Designing a minibinder against TsaE

A proline set in a strand, with an exposed leucine nearby and glutamates around them, marked the site studied on TsaE, the tRNA threonylcarbamoyladenosine biosynthesis protein from Bacteroidota.

The target sequence was: MEWIFSLENIEEAAGALLQHTGSTGVIAFYGQMGAGKTTFIKTLCQVLGTEDWVNSPSFALVNEYLSSEGIPIYHFDFYRIKNIQEALDMGCTEYFETPGTLSLVEWPELITSLLPPDTWRATLEVLPSGERKLTVSRG

The starting design was a helical minibinder of 74 residues: MSIIEELREMASEPGGTPKKLFLRFDRELGKEGVAEEFRREARELIRKYRDPSKLQKFLEKVEELYRRIREAQQ

All structures and binding effects described here were computed, and only experiments could confirm them. Each mutant was compared with the baseline, meaning the best design up to that point.

At the start, the binder's second helix laid Lys19, Phe22, Leu23, Asp26 and Arg27 across the patch around the target's Glu64, Leu66 and Pro72. Its third helix supplied Arg39, Arg43 and Arg47, and the following loop supplied Arg50.

The first mutant was Arg47Lys. The arginine lay against the target's Glu69, forming a salt bridge with it and a hydrogen bond to its backbone. The substitution was computed to be favorable and entered the baseline. Lysine kept the packing and salt bridge but lost the hydrogen bond, while binder Leu23 lost contact with target Leu66. A positive charge seemed sufficient here, although the contacts did not explain the gain.

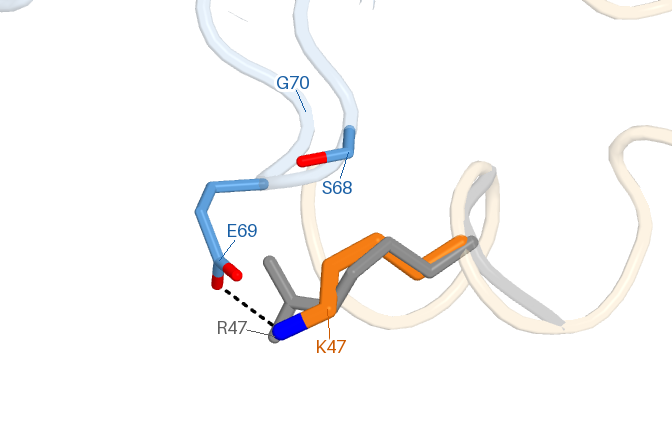
Arg47Lys is shown with the old side chain gray, the new one orange, and target Ser68, Glu69 and Gly70 blue. These views use one predicted model apiece and draw its polar contacts as dashes; the text follows the consensus of the predictions, so the two can differ.

Arg39Val and Asp51Ser came together. Arg39 donated a hydrogen bond to the backbone of target Pro99, whereas Asp51, in the binder's loop, had no lasting contact with the target. The pair was computed to be unfavorable. Neither new residue engaged the target, and binder Arg43 moved from target Gly70 and Ile71 to the backbone of Pro99 and Gly100. Either substitution could have been responsible.

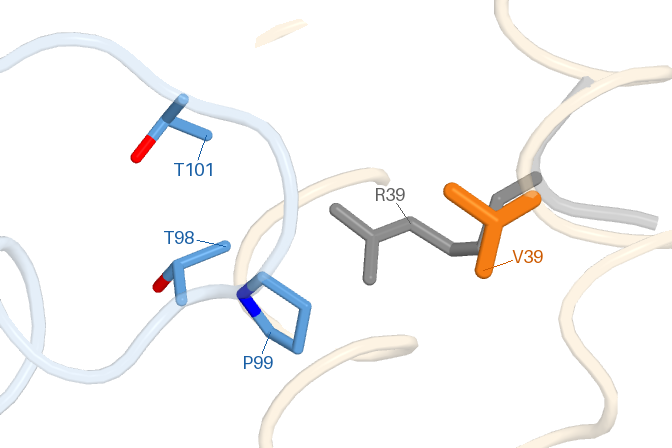
Arg39Val is shown beside target Thr98, Pro99 and Thr101.

In the second helix, Arg27Ser was paired with Lys31His. Arg27 formed a salt bridge with target Glu64 and rested on Tyr95, while Lys31 only grazed target Glu94. This mutant was computed to be strongly unfavorable, and it could not be placed reliably on the target. Removing positive charge opposite an acidic surface was a plausible cause.

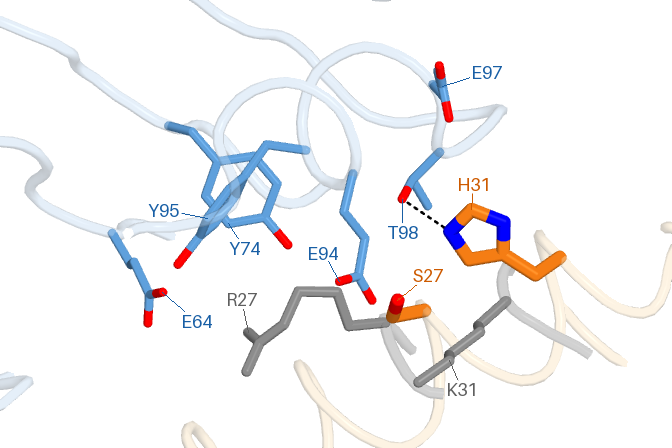
Arg27Ser and Lys31His are shown with target Glu64, Glu94 and Tyr95.

Arg27Val changed only the arginine that met target Glu64 and Tyr95. It too was computed to be strongly unfavorable, with no dependable bound structure. Replacing Arg27 was thus enough to unsettle this baseline, probably because a short, neutral side chain could not pair with Glu64.

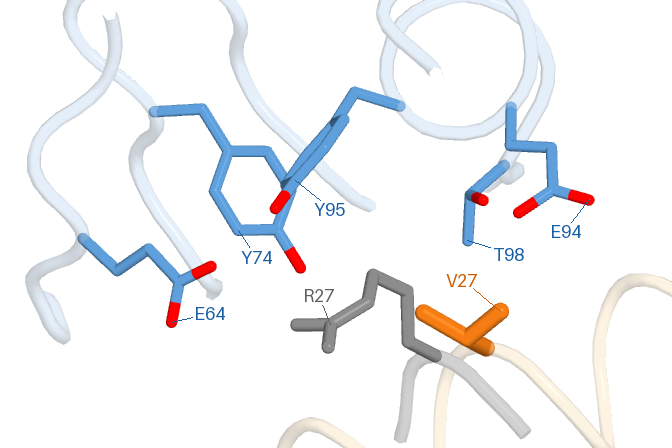
Arg27Val is shown near target Glu64, Tyr74 and Tyr95.

Arg50Ser replaced a loop residue that formed a salt bridge with target Glu51, leaned on Leu66 and hydrogen-bonded to the backbone of Ser67. The computed effect was unfavorable. Serine held none of these contacts, presumably being too short to span the gap.

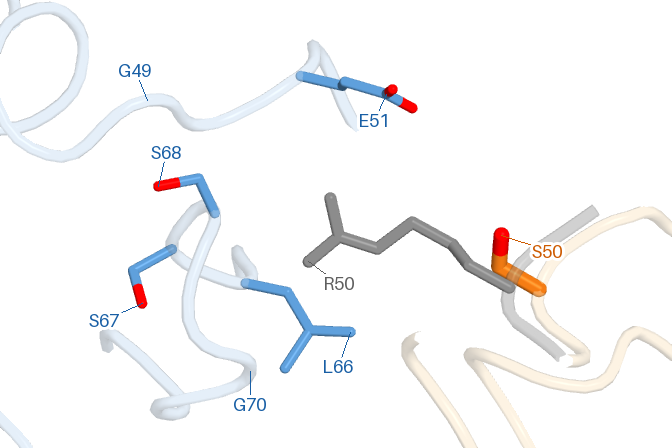
Arg50Ser is shown with target Glu51, Leu66 and Ser67.

Next door, Asp51Ser was tried alone, at a position with no persistent target partner. It was computed to be unfavorable, and the binder's placement became uncertain. Interface contacts offered no explanation, though the aspartate may have helped shape the binder's own loop.

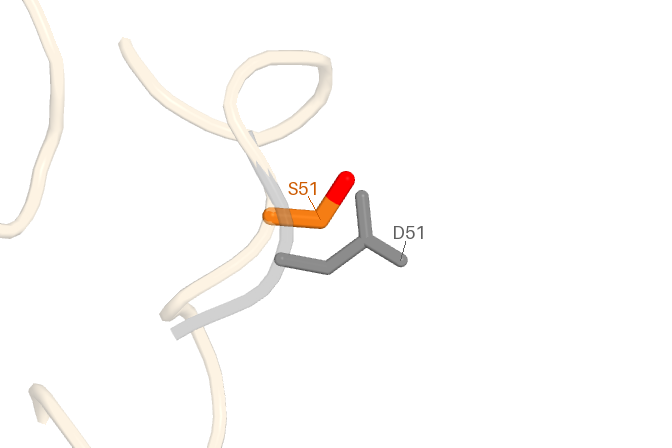
Asp51Ser is shown with no target residue near enough to draw.

Arg39Tyr put an aromatic ring in place of the arginine bonded to the backbone of target Pro99. The calculation came out unfavorable. Tyrosine lay against Pro99 without that bond, binder Arg43 again left target Gly70 and Ile71 for Pro99 and Gly100, and binder Lys19 lost its bond to the Glu64 backbone. As with valine, the vacant Pro99 carbonyl apparently drew in another donor at the cost of existing contacts.

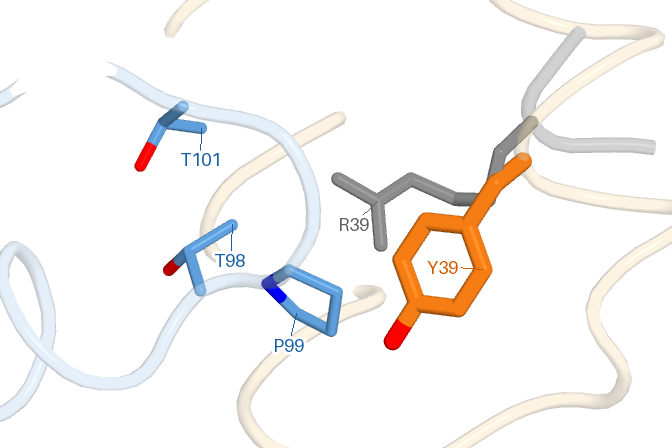
Arg39Tyr is shown beside target Thr98, Pro99 and Thr101.

Lys19His altered a second-helix residue that formed a salt bridge with target Asp52, bonded to the Glu64 backbone and touched Leu66. The substitution was computed to be highly unfavorable, leaving no trustworthy arrangement of the complex. Histidine, shorter and mostly uncharged, probably could not replace lysine's flexible stem and charged tip.

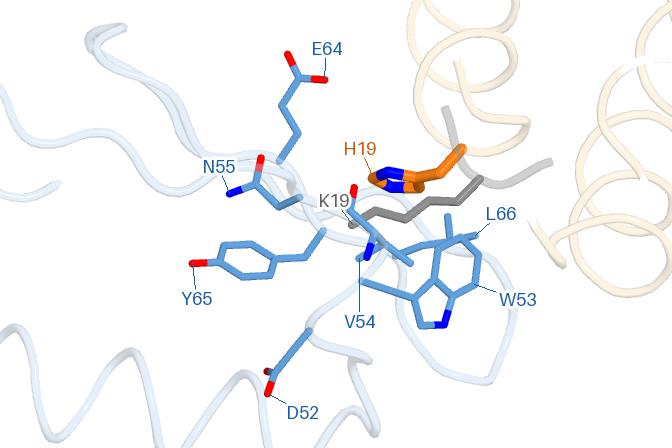
Lys19His is shown among target Asp52, Trp53, Glu64 and Leu66.

Leu23Arg introduced a charge where leucine sat against target Glu64 and Pro72. This was computed to be strongly unfavorable, and no convincing binding mode emerged. Despite the nearby glutamate, the position likely needed a compact nonpolar group, with little room for a long side chain that was costly to strip of water.

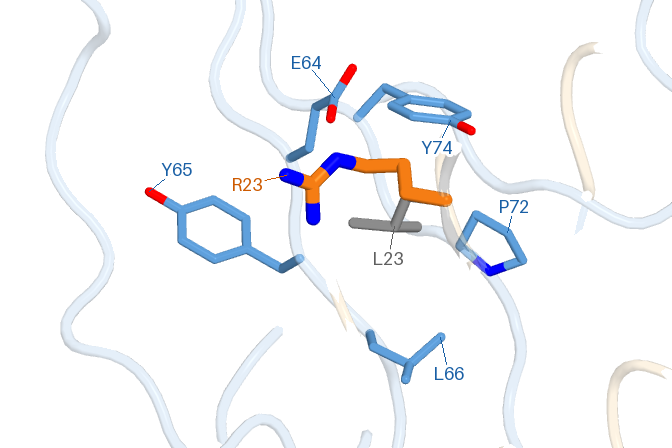
Leu23Arg is laid onto the earlier design's pose, with target Glu64, Leu66, Pro72 and Tyr74.

One helical turn along, Asp26Trp replaced an aspartate resting on target Pro72. Computed to be favorable, it joined Lys47 in the baseline. Tryptophan kept the Pro72 contact and hydrogen-bonded to the Pro99 backbone, while binder Arg39 gave up that bond and simply lay against Pro99. Binder Lys19 lost its bond to target Glu64, and Arg43 its contact with target Ile71. The indole probably outweighed these losses by offering both a flat face for the proline ring and an NH for the carbonyl.

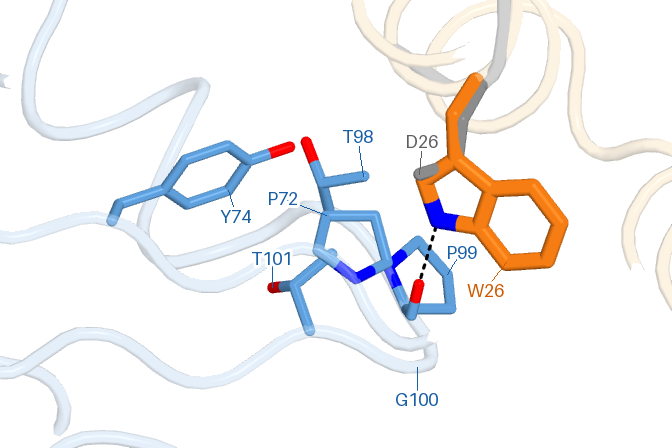
Asp26Trp is shown with target Pro72, Pro99 and Gly100.

Arg27Val was then repeated with Trp26 present, again removing the partner of target Glu64 and Tyr95. It was computed to be unfavorable, though less severely than before. The binder stayed in place, with valine just brushing target Glu94 and Thr98. Trp26 may have anchored the helix well enough to soften the loss of the salt bridge.

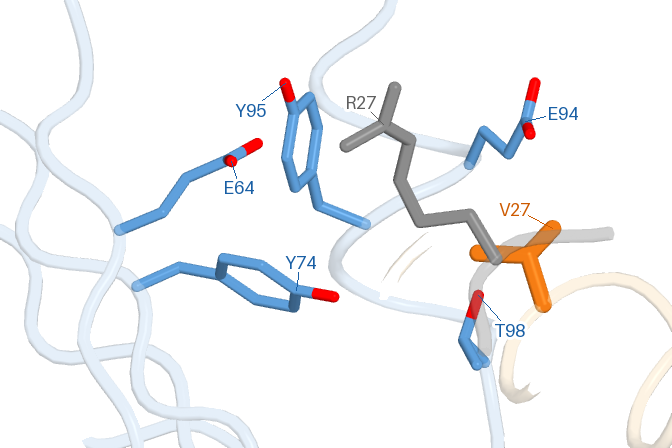
Arg27Val is shown with target Glu64, Glu94, Tyr95 and Thr98.

In the third helix, Arg43Tyr changed a residue lying over target Gly70. The computed result was strongly unfavorable, and the complex could not be modelled with confidence. So modest a contact hardly explained this, but a rigid ring may have fitted poorly, or the charge near target Glu69 may have mattered.

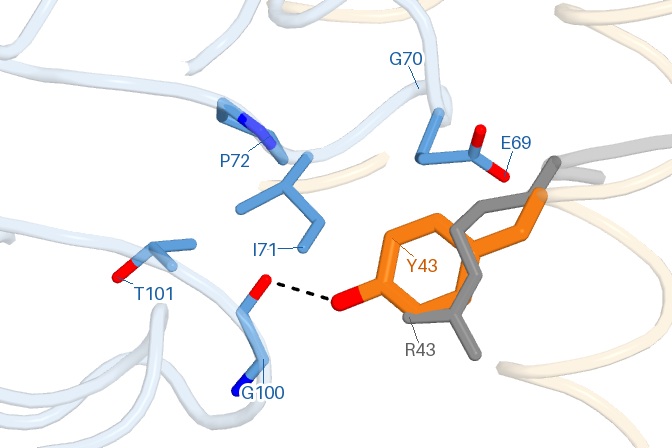
Arg43Tyr is shown near target Glu69, Gly70 and Ile71.

Another mutant combined Lys31Arg with Arg50Ile. Lys31 touched target Glu94, and Arg50 still engaged target Glu51, Leu66 and Ser67. Together the substitutions were computed to be unfavorable. Arg31 preserved the Glu94 contact, whereas Ile50 lost the polar interactions and scarcely reached Leu66. Given the earlier serine mutant, position 50 was the likelier cause, although it was not isolated here.

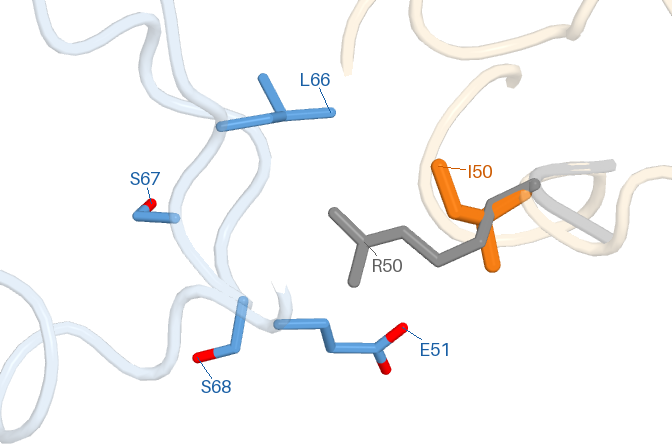
Arg50Ile is shown beside target Glu51, Leu66 and Ser67.

Phe22Tyr arrived with Lys54Asn. The phenylalanine covered target Leu66 and Pro72, while Lys54, in the binder's loop, had no regular target contact. This pair was computed to be favorable, and both were carried forward. Tyr22 kept Leu66, traded Pro72 for Gly70 and hydrogen-bonded to the Gly70 backbone, while Asn54 found no partner. The new hydroxyl was the most visible explanation, but a contribution from Asn54 could not be excluded.

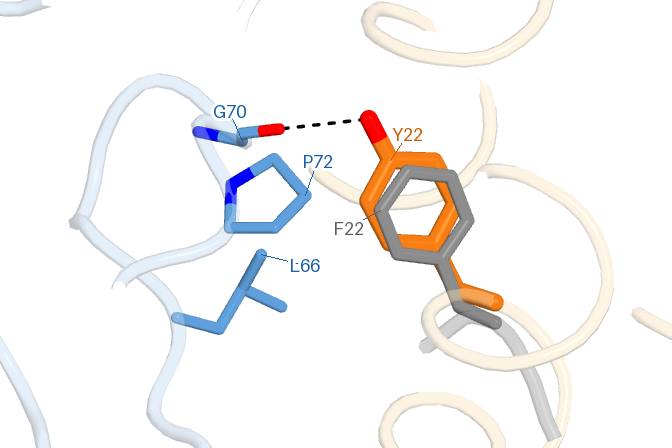
Phe22Tyr is shown with target Leu66, Gly70 and Pro72.

Trp26Tyr was combined with Lys31Arg. The tryptophan now lay on target Pro72 and Gly100 and bonded to the Pro99 backbone, and Lys31 touched target Glu94 and formed a salt bridge with it. The mutant was computed to be about neutral, so the baseline stood. Tyr26 kept Pro72 and the Pro99 bond, meeting Thr98 and Thr101 instead of Gly100. Arg31 kept the salt bridge, and binder Tyr22 regained Pro72. Either aromatic donor seemed to serve at position 26, unless the two substitutions offset each other.

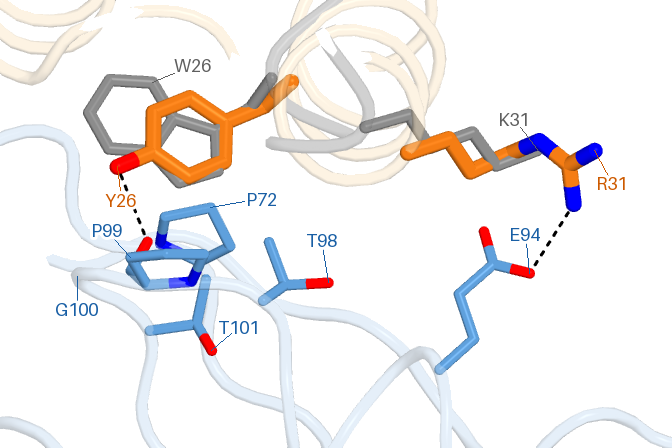
Trp26Tyr and Lys31Arg are shown with target Pro72, Glu94 and Pro99.

Lys31Arg next appeared with Arg39Met, changing the lysine paired with target Glu94 and the arginine lying against target Pro99. The computed effect was favorable, and both entered the baseline. Each new side chain only skimmed its partner, while binder Tyr22 recovered its contact with target Pro72. These contacts did not clearly explain the gain, and neither substitution could be credited alone. Arg39 had perhaps become replaceable once Trp26 supplied the bond to Pro99.

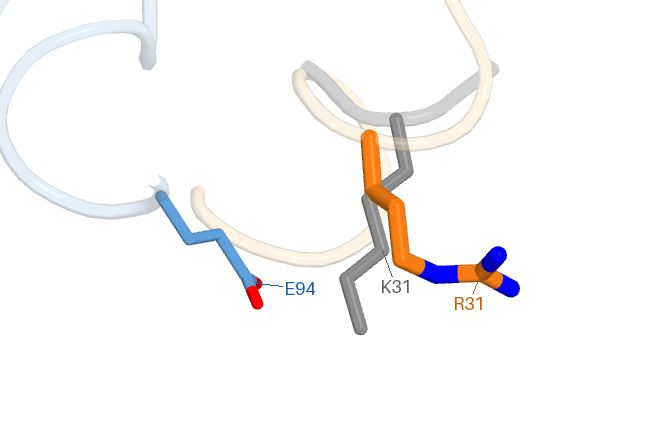
Lys31Arg is shown next to target Glu94.

Tyr22Trp and Leu23Gly changed adjacent residues. Tyr22 covered target Leu66, Gly70 and Pro72 and bonded to the Gly70 backbone, while Leu23 met target Glu64 and Pro72. The combination was computed to be highly unfavorable, with no reliable bound arrangement. The missing hydroxyl, the larger ring, the lost leucine packing and glycine's tendency to loosen helices could each have contributed.

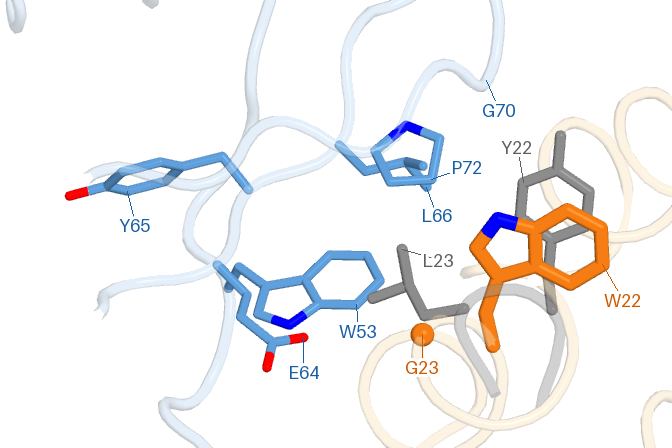
Tyr22Trp and Leu23Gly are shown with target Glu64, Leu66, Gly70 and Pro72.

Ile46Tyr enlarged a third-helix residue in contact with target Leu66. It was computed to be unfavorable. Tyrosine still touched Leu66, as binder Leu23 now did, and binder Arg27 gained a salt bridge with target Glu94. However, binder Tyr22 came off Pro72, Arg43 came off Glu69, and Arg50 lost a bond to the Leu66 backbone. The ring probably displaced its neighbors, costing more than the added contacts returned.

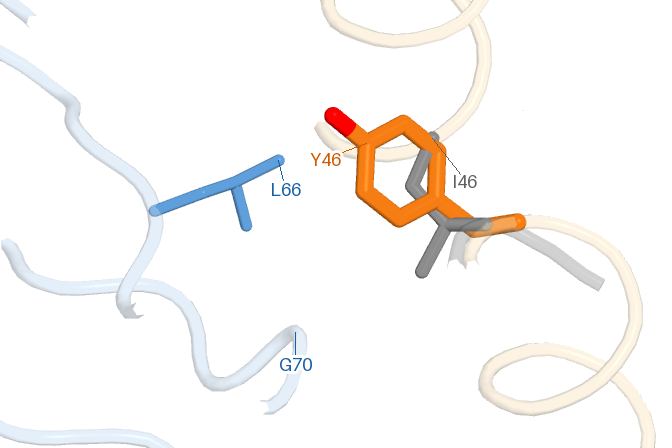
Ile46Tyr is shown beside target Leu66 and Gly70.

The best design overall carried Phe22Tyr, Asp26Trp, Lys31Arg, Arg39Met, Arg47Lys and Lys54Asn. It was computed to be far more favorable than the start, and its interface was predicted with confidence.

Its sequence was: MSIIEELREMASEPGGTPKKLYLRFWRELGREGVAEEFMREARELIKKYRDPSNLQKFLEKVEELYRRIREAQQ

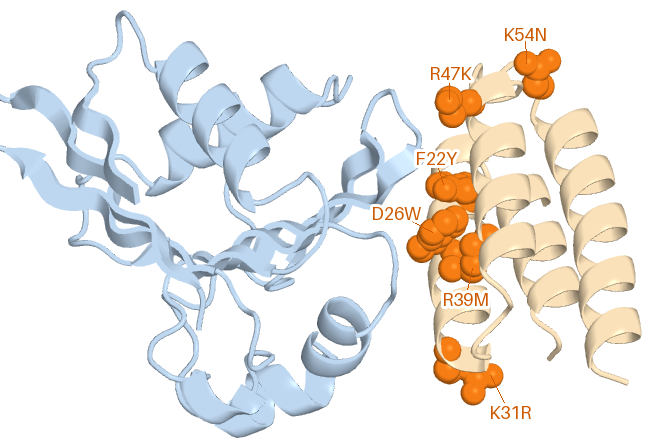
The whole final complex is shown with the target pale blue, the binder pale orange, and side chains that differ from the start as orange spheres.

Against this target, the predictions favored a nonpolar center over Leu66 and Pro72, built from compact aliphatic residues at binder positions 23 and 46 and aromatic hydrogen-bond donors at 22 and 26. Tyrosine at 22 reached the backbone of target Gly70, and tryptophan, or perhaps tyrosine, at 26 reached that of Pro99. Around this center they favored long, positively charged side chains: binder Lys19 for target Asp52, Arg27 for Glu64, Arg43 and Lys47 around Glu69, and Arg50 for the backbone of Leu66 and Ser67.

The predictions disfavored replacing those basic residues with short or aromatic ones, putting arginine at 23 or tyrosine at 46, and exchanging the binder's Asp51 for serine, even though it made no lasting target contact. Position 39 gave up its arginine without a predicted penalty only in a design where Trp26 already bonded to the target's Pro99.